# Edits to a minibinder against an Aeromicrobium flavodoxin domain-containing protein

Target, a flavodoxin domain-containing protein from Aeromicrobium: MTTLVVHASKYGSAQRYAEWIGEALGAPVAAVDDVTPQRLAAQGTVVFCASIYGPQLRGIGDLRRAMELETATRWVLVTVGLSDPALSTKRDELVASKLSPELRDRLAVRHVRGALDRDRLSLLERSMMAAIRRSLKAKQERTTEEQAMLDALEPRRVDFCDRSAVDGVVEACLG

Starting binder: SRLAELAAQMNAIAQRMWQNFNMDGFGDSDITFDEDIERDLGPSDDAYEYKRAFKEYERLEREAAQ

Structure prediction before any mutation:
């Protein structure tokens, strides 16, 4: 059975996790732009590393199209984002907003933490981040998750990538 | 002014986005300006409208500098 690790990122945290997972599994790593849905659906196992970006999961449409071919492939989705998945269900809600219940039943999902480097943000991204920070600061009361997000948005750089999180992804590939 | 109106519009959209969506992961991707955001945002009305307002704001700033 073949395994392929895929990322919807060129130089970010999702690629870092994909490379760590590929090393741990002894599996090749590919960018999503370099593969077809048919190639993904021909694998025994696919690990798909998707960065969270605003209300979106990068590459989720490519994963969905491959899963809709309905082969025997084992699908593992790794979401990469700044929030701590232990603090809320927002990551699960995001996945549920993108994939039908039927597809989610065929998918193992793991959530890992990524990184932020303000120097890599576009002007549009900085504008959106500034507006979000103002909104959070203006709240009279913030949830624990909201405060953690505000704290993560304050430094110029933060890196929550954690190689040990790969263990849970490898377990999902074996189970 | 028109710039002030666009700034207010962008702020209002961002507040709705945070209230309705988790704005997670800005640093998790190598998103370049415009092309990657449009591809990744998809048909989200708020994110799309924010981008439209921002592009118009930039256009007017550029024209005012000429």

All structures and binding outcomes here are predicted rather than measured.

1. Y50K replaces a tyrosine in binder helix 3 that lies against target L124, S127 and M128 and hydrogen-bonds to the last two. With Y50K on the binder, predicted binding is down against the parent (the best design so far, here the starting binder). No reliable pose emerges, possibly because a flexible, charged lysine covers this largely nonpolar patch less well than a ring.

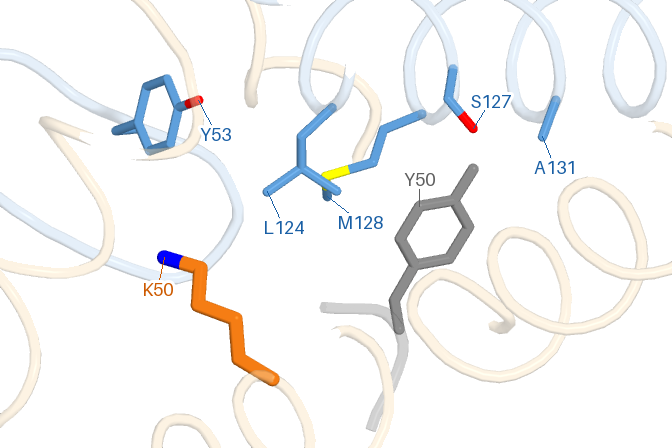
Y50K laid onto the parent's pose near target Y53, L124, S127, M128 and A131, with the old side chain gray, the new one orange and target residues blue. Here and below, any dashes link polar atoms that lie close in one sampled model; the text goes by what most predictions agree on, which may be fewer bonds.

2. A14F+M23Y+D24M edits helix 1 and the following loop. Binder A14 touches target A131, M23 touches target G54 and I132, and D24 hydrogen-bonds to target S83 and forms a salt bridge with R91. This variant is expected to bind less tightly than the parent. It cannot be placed with confidence, so added bulk and lost polar bonds both remain possible causes.

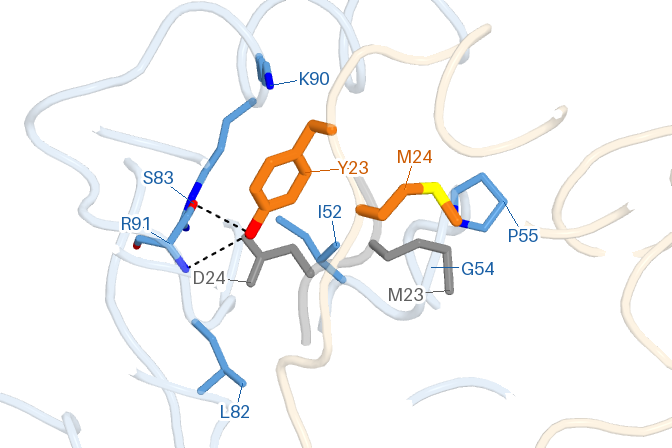
D24M and M23Y with target I52, G54, P55, S83 and R91.

3. In Q15L+I31D+Y50F, binder Q15 grazes target S135, I31 rests on target Y53 and R58, and Y50 sits as in step 1. So edited, the binder is predicted to bind about as strongly, and the parent stays. L15 meets target S135, D31 forms a salt bridge with target R58, and F50 keeps the tyrosine's packing while adding target A131. The ring may matter more than its hydroxyl, though the other edits could mask a loss.

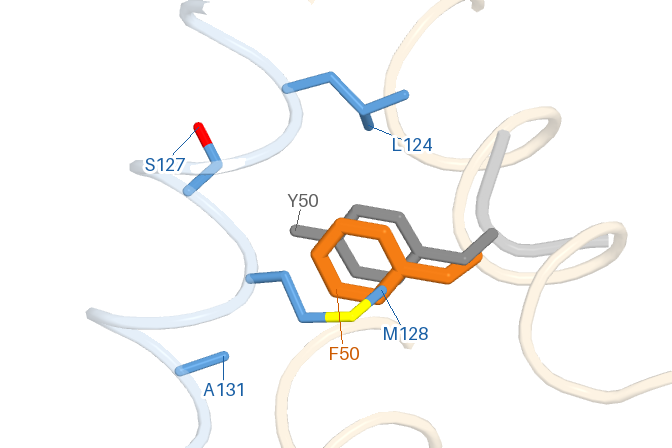
Y50F with target L124, S127, M128 and A131.

4. G25M adds a side chain to a loop glycine that only brushes target I52 and Y53. Against the parent, G25M is predicted to make a far better binder, and it is carried forward. The pose shifts: M25 packs against target I132, and binder D24 gains a backbone hydrogen bond to target G54. Both the nonpolar contact and a less flexible loop could contribute.

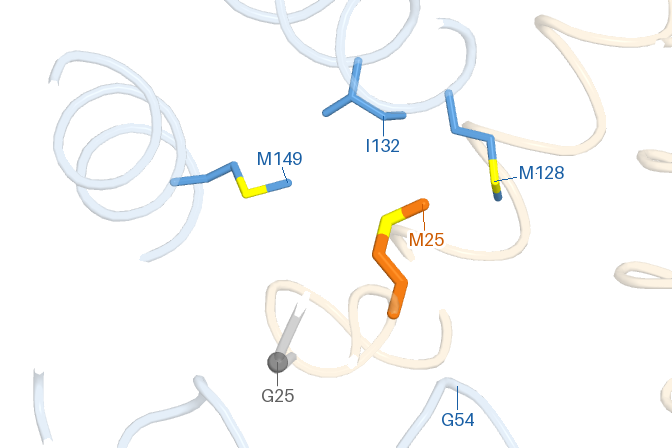
G25M, with the old binder laid onto the new pose, near target G54, M128, I132 and M149.

5. D28M replaces a loop aspartate that hydrogen-bonds to target S51 and the backbone of target S13 and A14. With this edit, modelled binding is far below the parent's. In a shifted pose, M28 makes only a backbone hydrogen bond to target R120. The likely cost is the carboxylate, which accepts hydrogen bonds far better than methionine can.

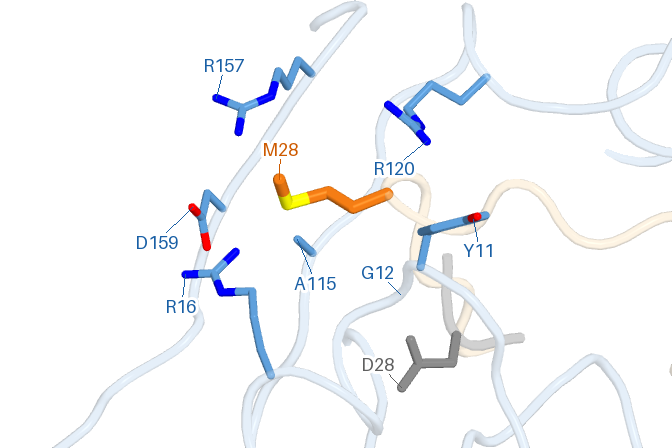
D28M, with the old binder laid onto the new pose, near target Y11, G12, A115 and R120.

6. M25S shortens the loop methionine that touches target I132. Taken alone, it may well bind less tightly than the parent, according to the prediction. S25 only skims target I52 and G54. As glycine also fares worse here, a sizeable nonpolar side chain seems to be what counts.

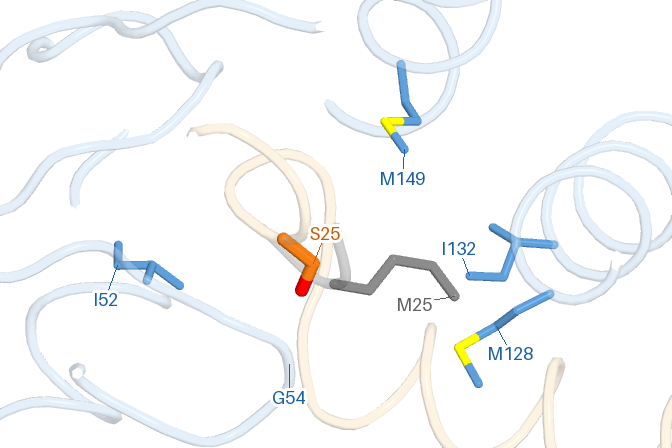
M25S with target I52, G54, M128, I132 and M149.

7. F26I replaces a loop ring nestled among target M128, M129 and M149. With this edit, the binder is expected to bind much less strongly. The pose changes, and I26 lies against target G12, S13 and A115 instead. A shorter, branched side chain probably cannot fill the methionine cluster as a flat ring does.

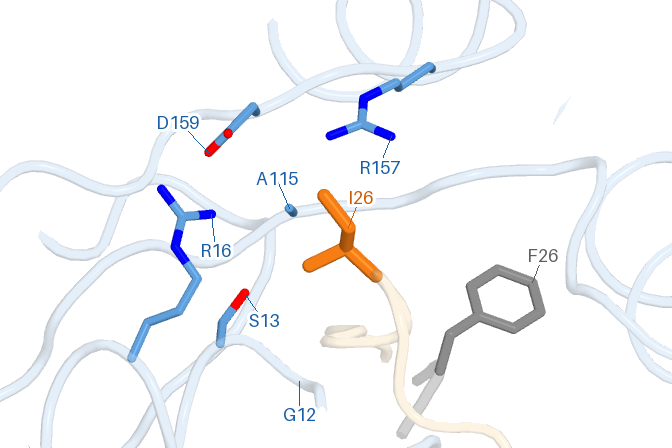
F26I, with the old binder laid onto the new pose, near target G12, S13, R16 and A115.

8. A14Y+I37L+E58N edits each binder helix. A14 sits against target I132, while I37 and E58 hardly reach target Q56 and L123, respectively. The prediction is a far poorer binder than the parent, with no dependable pose. Crowding at position 14 would fit step 2 as well, but neither step isolates it.

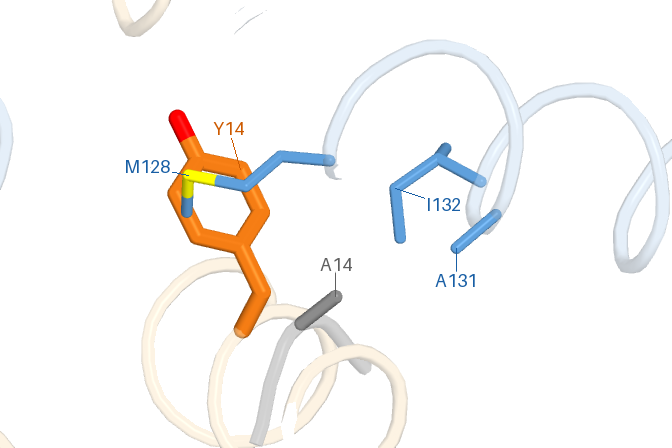
A14Y laid onto the parent's pose near target M128, A131 and I132.

9. In N22E+M23L+F33Y, binder N22 grazes target E145, M23 touches target L82, and F33 in helix 2 lies against target Y53, L124, E125 and M128. Computed binding is down against the parent. E22 meets target G54, L23 moves to target K90, E145 and M149, and Y33 stops packing against target E125 and M128. Binder M17 also leaves M128, so poorer cover of that target helix may explain the drop.

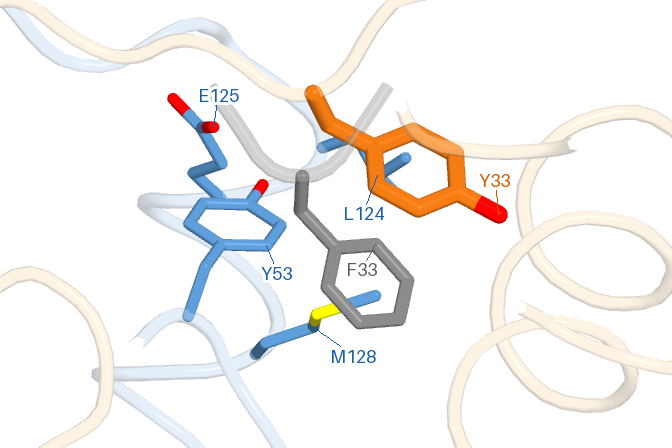
F33Y with target Y53, L124, E125 and M128.

10. D24T+D30G+R39Q removes three charges. Binder D24 bonds to target G54, L82, S83 and R91, D30 hydrogen-bonds to the backbone of target G12, and R39 pairs with target D33. The variant is predicted to bind far less tightly than the parent. T24 still packs near target S83 but loses its polar bonds, G30 only brushes target R120 and L121, and Q39 has no lasting contact. Loss of the loop aspartates is a plausible cause, though the edits are not separated.

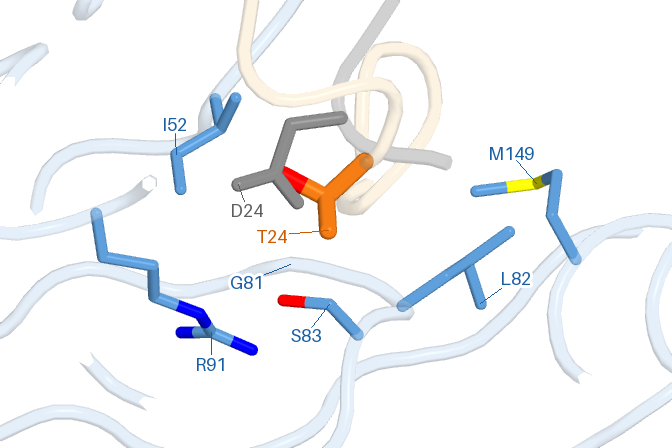
D24T with target I52, G81, L82, S83 and R91.

11. In Q15A+F21N+R39K, binder Q15 hydrogen-bonds to target S135, F21 covers target G54 and P55, and R39 pairs with target D33 near the like-charged R58. The edited binder is expected to bind about as strongly, so the parent stays. A15 grazes target I132, N21 keeps target G54, and K39 finds no stable partner. The lost contacts appear dispensable in this pose.

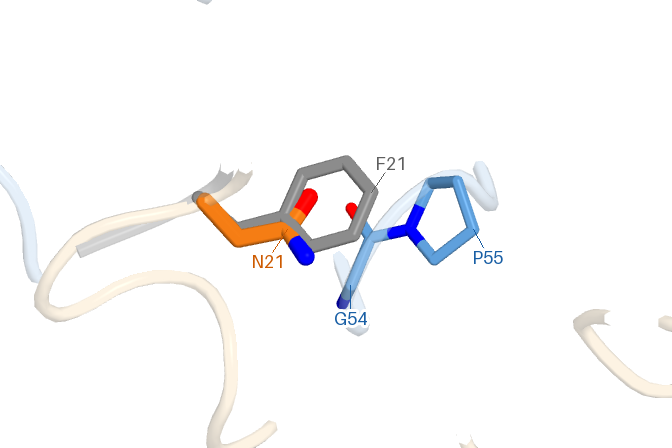
F21N with target G54 and P55.

12. F21Y+I37H+Y50L changes binder F21, on target G54 and P55, I37, just reaching target Q56, and Y50, which rests on target L124 and M128 and hydrogen-bonds to S127. Against the parent, these edits are predicted to leave a much poorer binder. No trustworthy pose results. Losing the ring at position 50 would agree with steps 1 and 3, but the other edits may contribute.

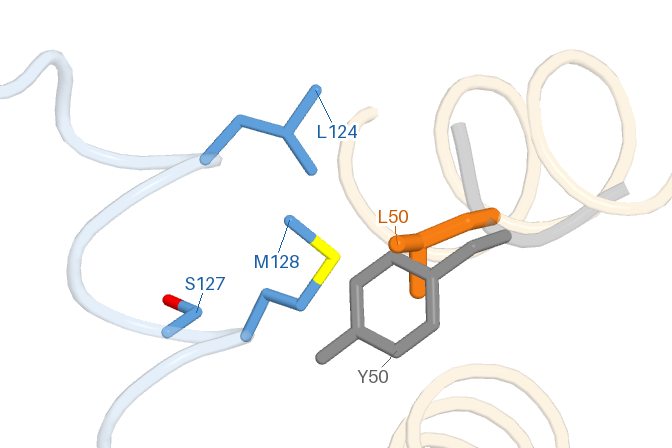
Y50L with target L124, S127 and M128.

13. In Q15L+N22E+D36M, binder Q15 hydrogen-bonds to target S135, N22 grazes target E145, and D36 in helix 2 forms a salt bridge with target R58. Predicted binding is sharply up, and this variant becomes the parent. L15 packs against target I132, E22 against target G54, and M36 against target Y53 and Q56. The pose shifts, bringing binder N20 and F21 to target K90. Added nonpolar contact may help, but no single edit earns the credit: Q15L and N22E also appear in steps 3 and 9 without a gain.

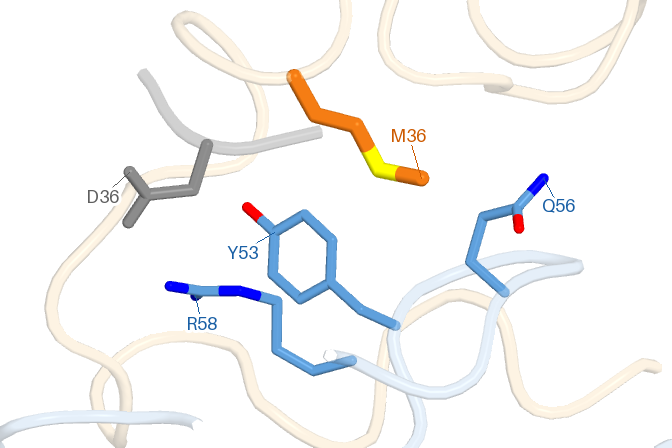
D36M with target Y53, Q56 and R58.

14. F21G+M36A+E58R alters binder F21, now against target S83, K90 and R91, M36, on target Y53 and Q56, and E58, just reaching target L123. This variant is modelled to bind far less tightly than the parent. G21 only skims target K90, E93 and L94, A36 still contacts target Y53 and Q56, and binder R58 grazes target L124. The pose moves, and binder W18 leaves target I132. Trading the ring for a flexible glycine may unseat the loop.

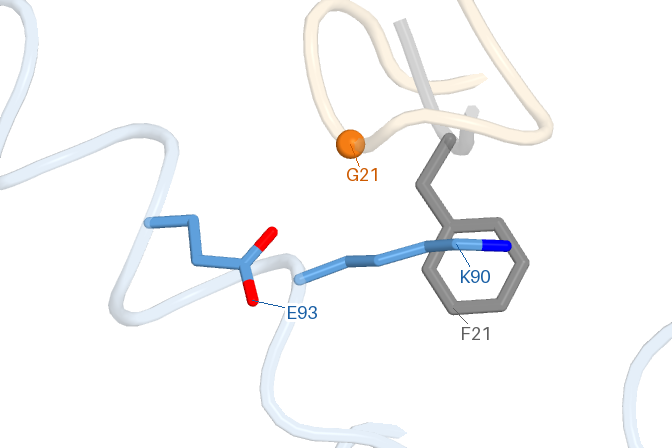
F21G, with the old binder laid onto the new pose, near target K90 and E93.

15. In F33M+M36A+L41E, binder F33 lies against target Y53, E125 and M128, M36 touches target Y53 and Q56, and loop residue L41 grazes that same Q56. So edited, the binder is predicted to bind more strongly, and all three edits are kept. M33 retains only target E125, A36 has no steady partner, and E41 makes a backbone hydrogen bond to target Y53. Binder F26 gains target L121. These contacts do not clearly explain the gain, but the result suggests that M36A alone does not account for step 14.

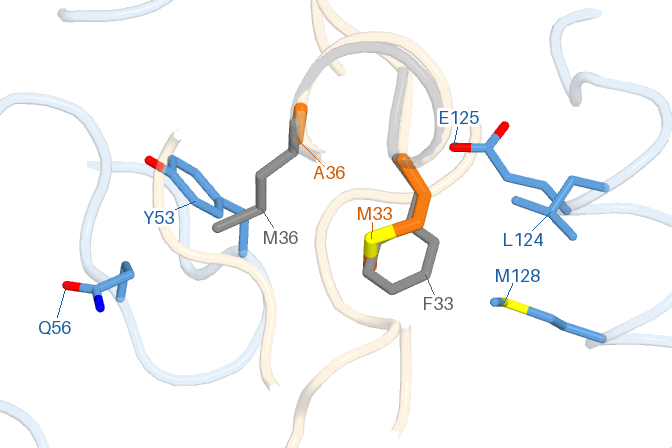
F33M and M36A with target Y53, Q56, L124, E125 and M128.

The best design comes from step 15. It differs from the start by Q15L+N22E+G25M+F33M+D36A+L41E and is predicted to bind far better, with a confidently modelled interface.

Final binder: SRLAELAAQMNAIALRMWQNFEMDMFGDSDITMDEAIERDEGPSDDAYEYKRAFKEYERLEREAAQ

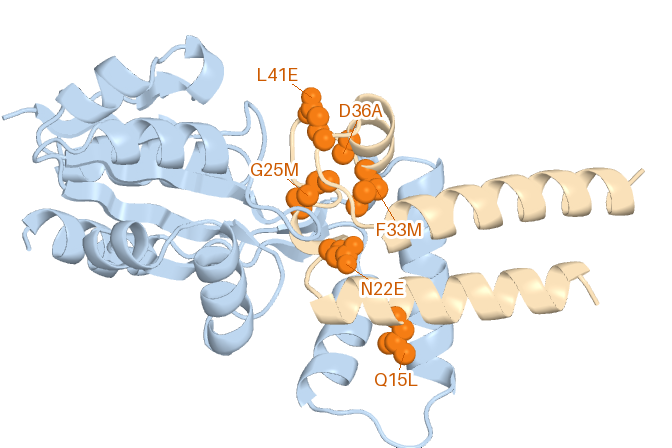
The final complex, with the target pale blue, the binder pale orange and side chains that differ from the start as orange spheres.

The predictions favor a binder loop that combines nonpolar and acidic side chains. Single edits give the firmest support: methionine at 25, which ends up against target I52 and Y53, phenylalanine at 26 against target M128 and M129, and aspartate at 28 bonding to the target backbone at S13. Combined edits suggest keeping binder D24 by target S83, D30 by target S9 and R58, and, in the final pose, F21 against target K90 and R91.

They also favor nonpolar cover of the target helix from L123 to I132. Binder A14, L15, M17, W18, Y50 and F54 supply it, although 17, 18 and 54 are never varied. Position 50 appears to need an aromatic ring, and 14 probably a small side chain, while 15, 36 and 39 look more tolerant. The predictions argue against lysine at 50, a tiny residue at 25, losing the ring at 26 and stripping the loop of its aspartates.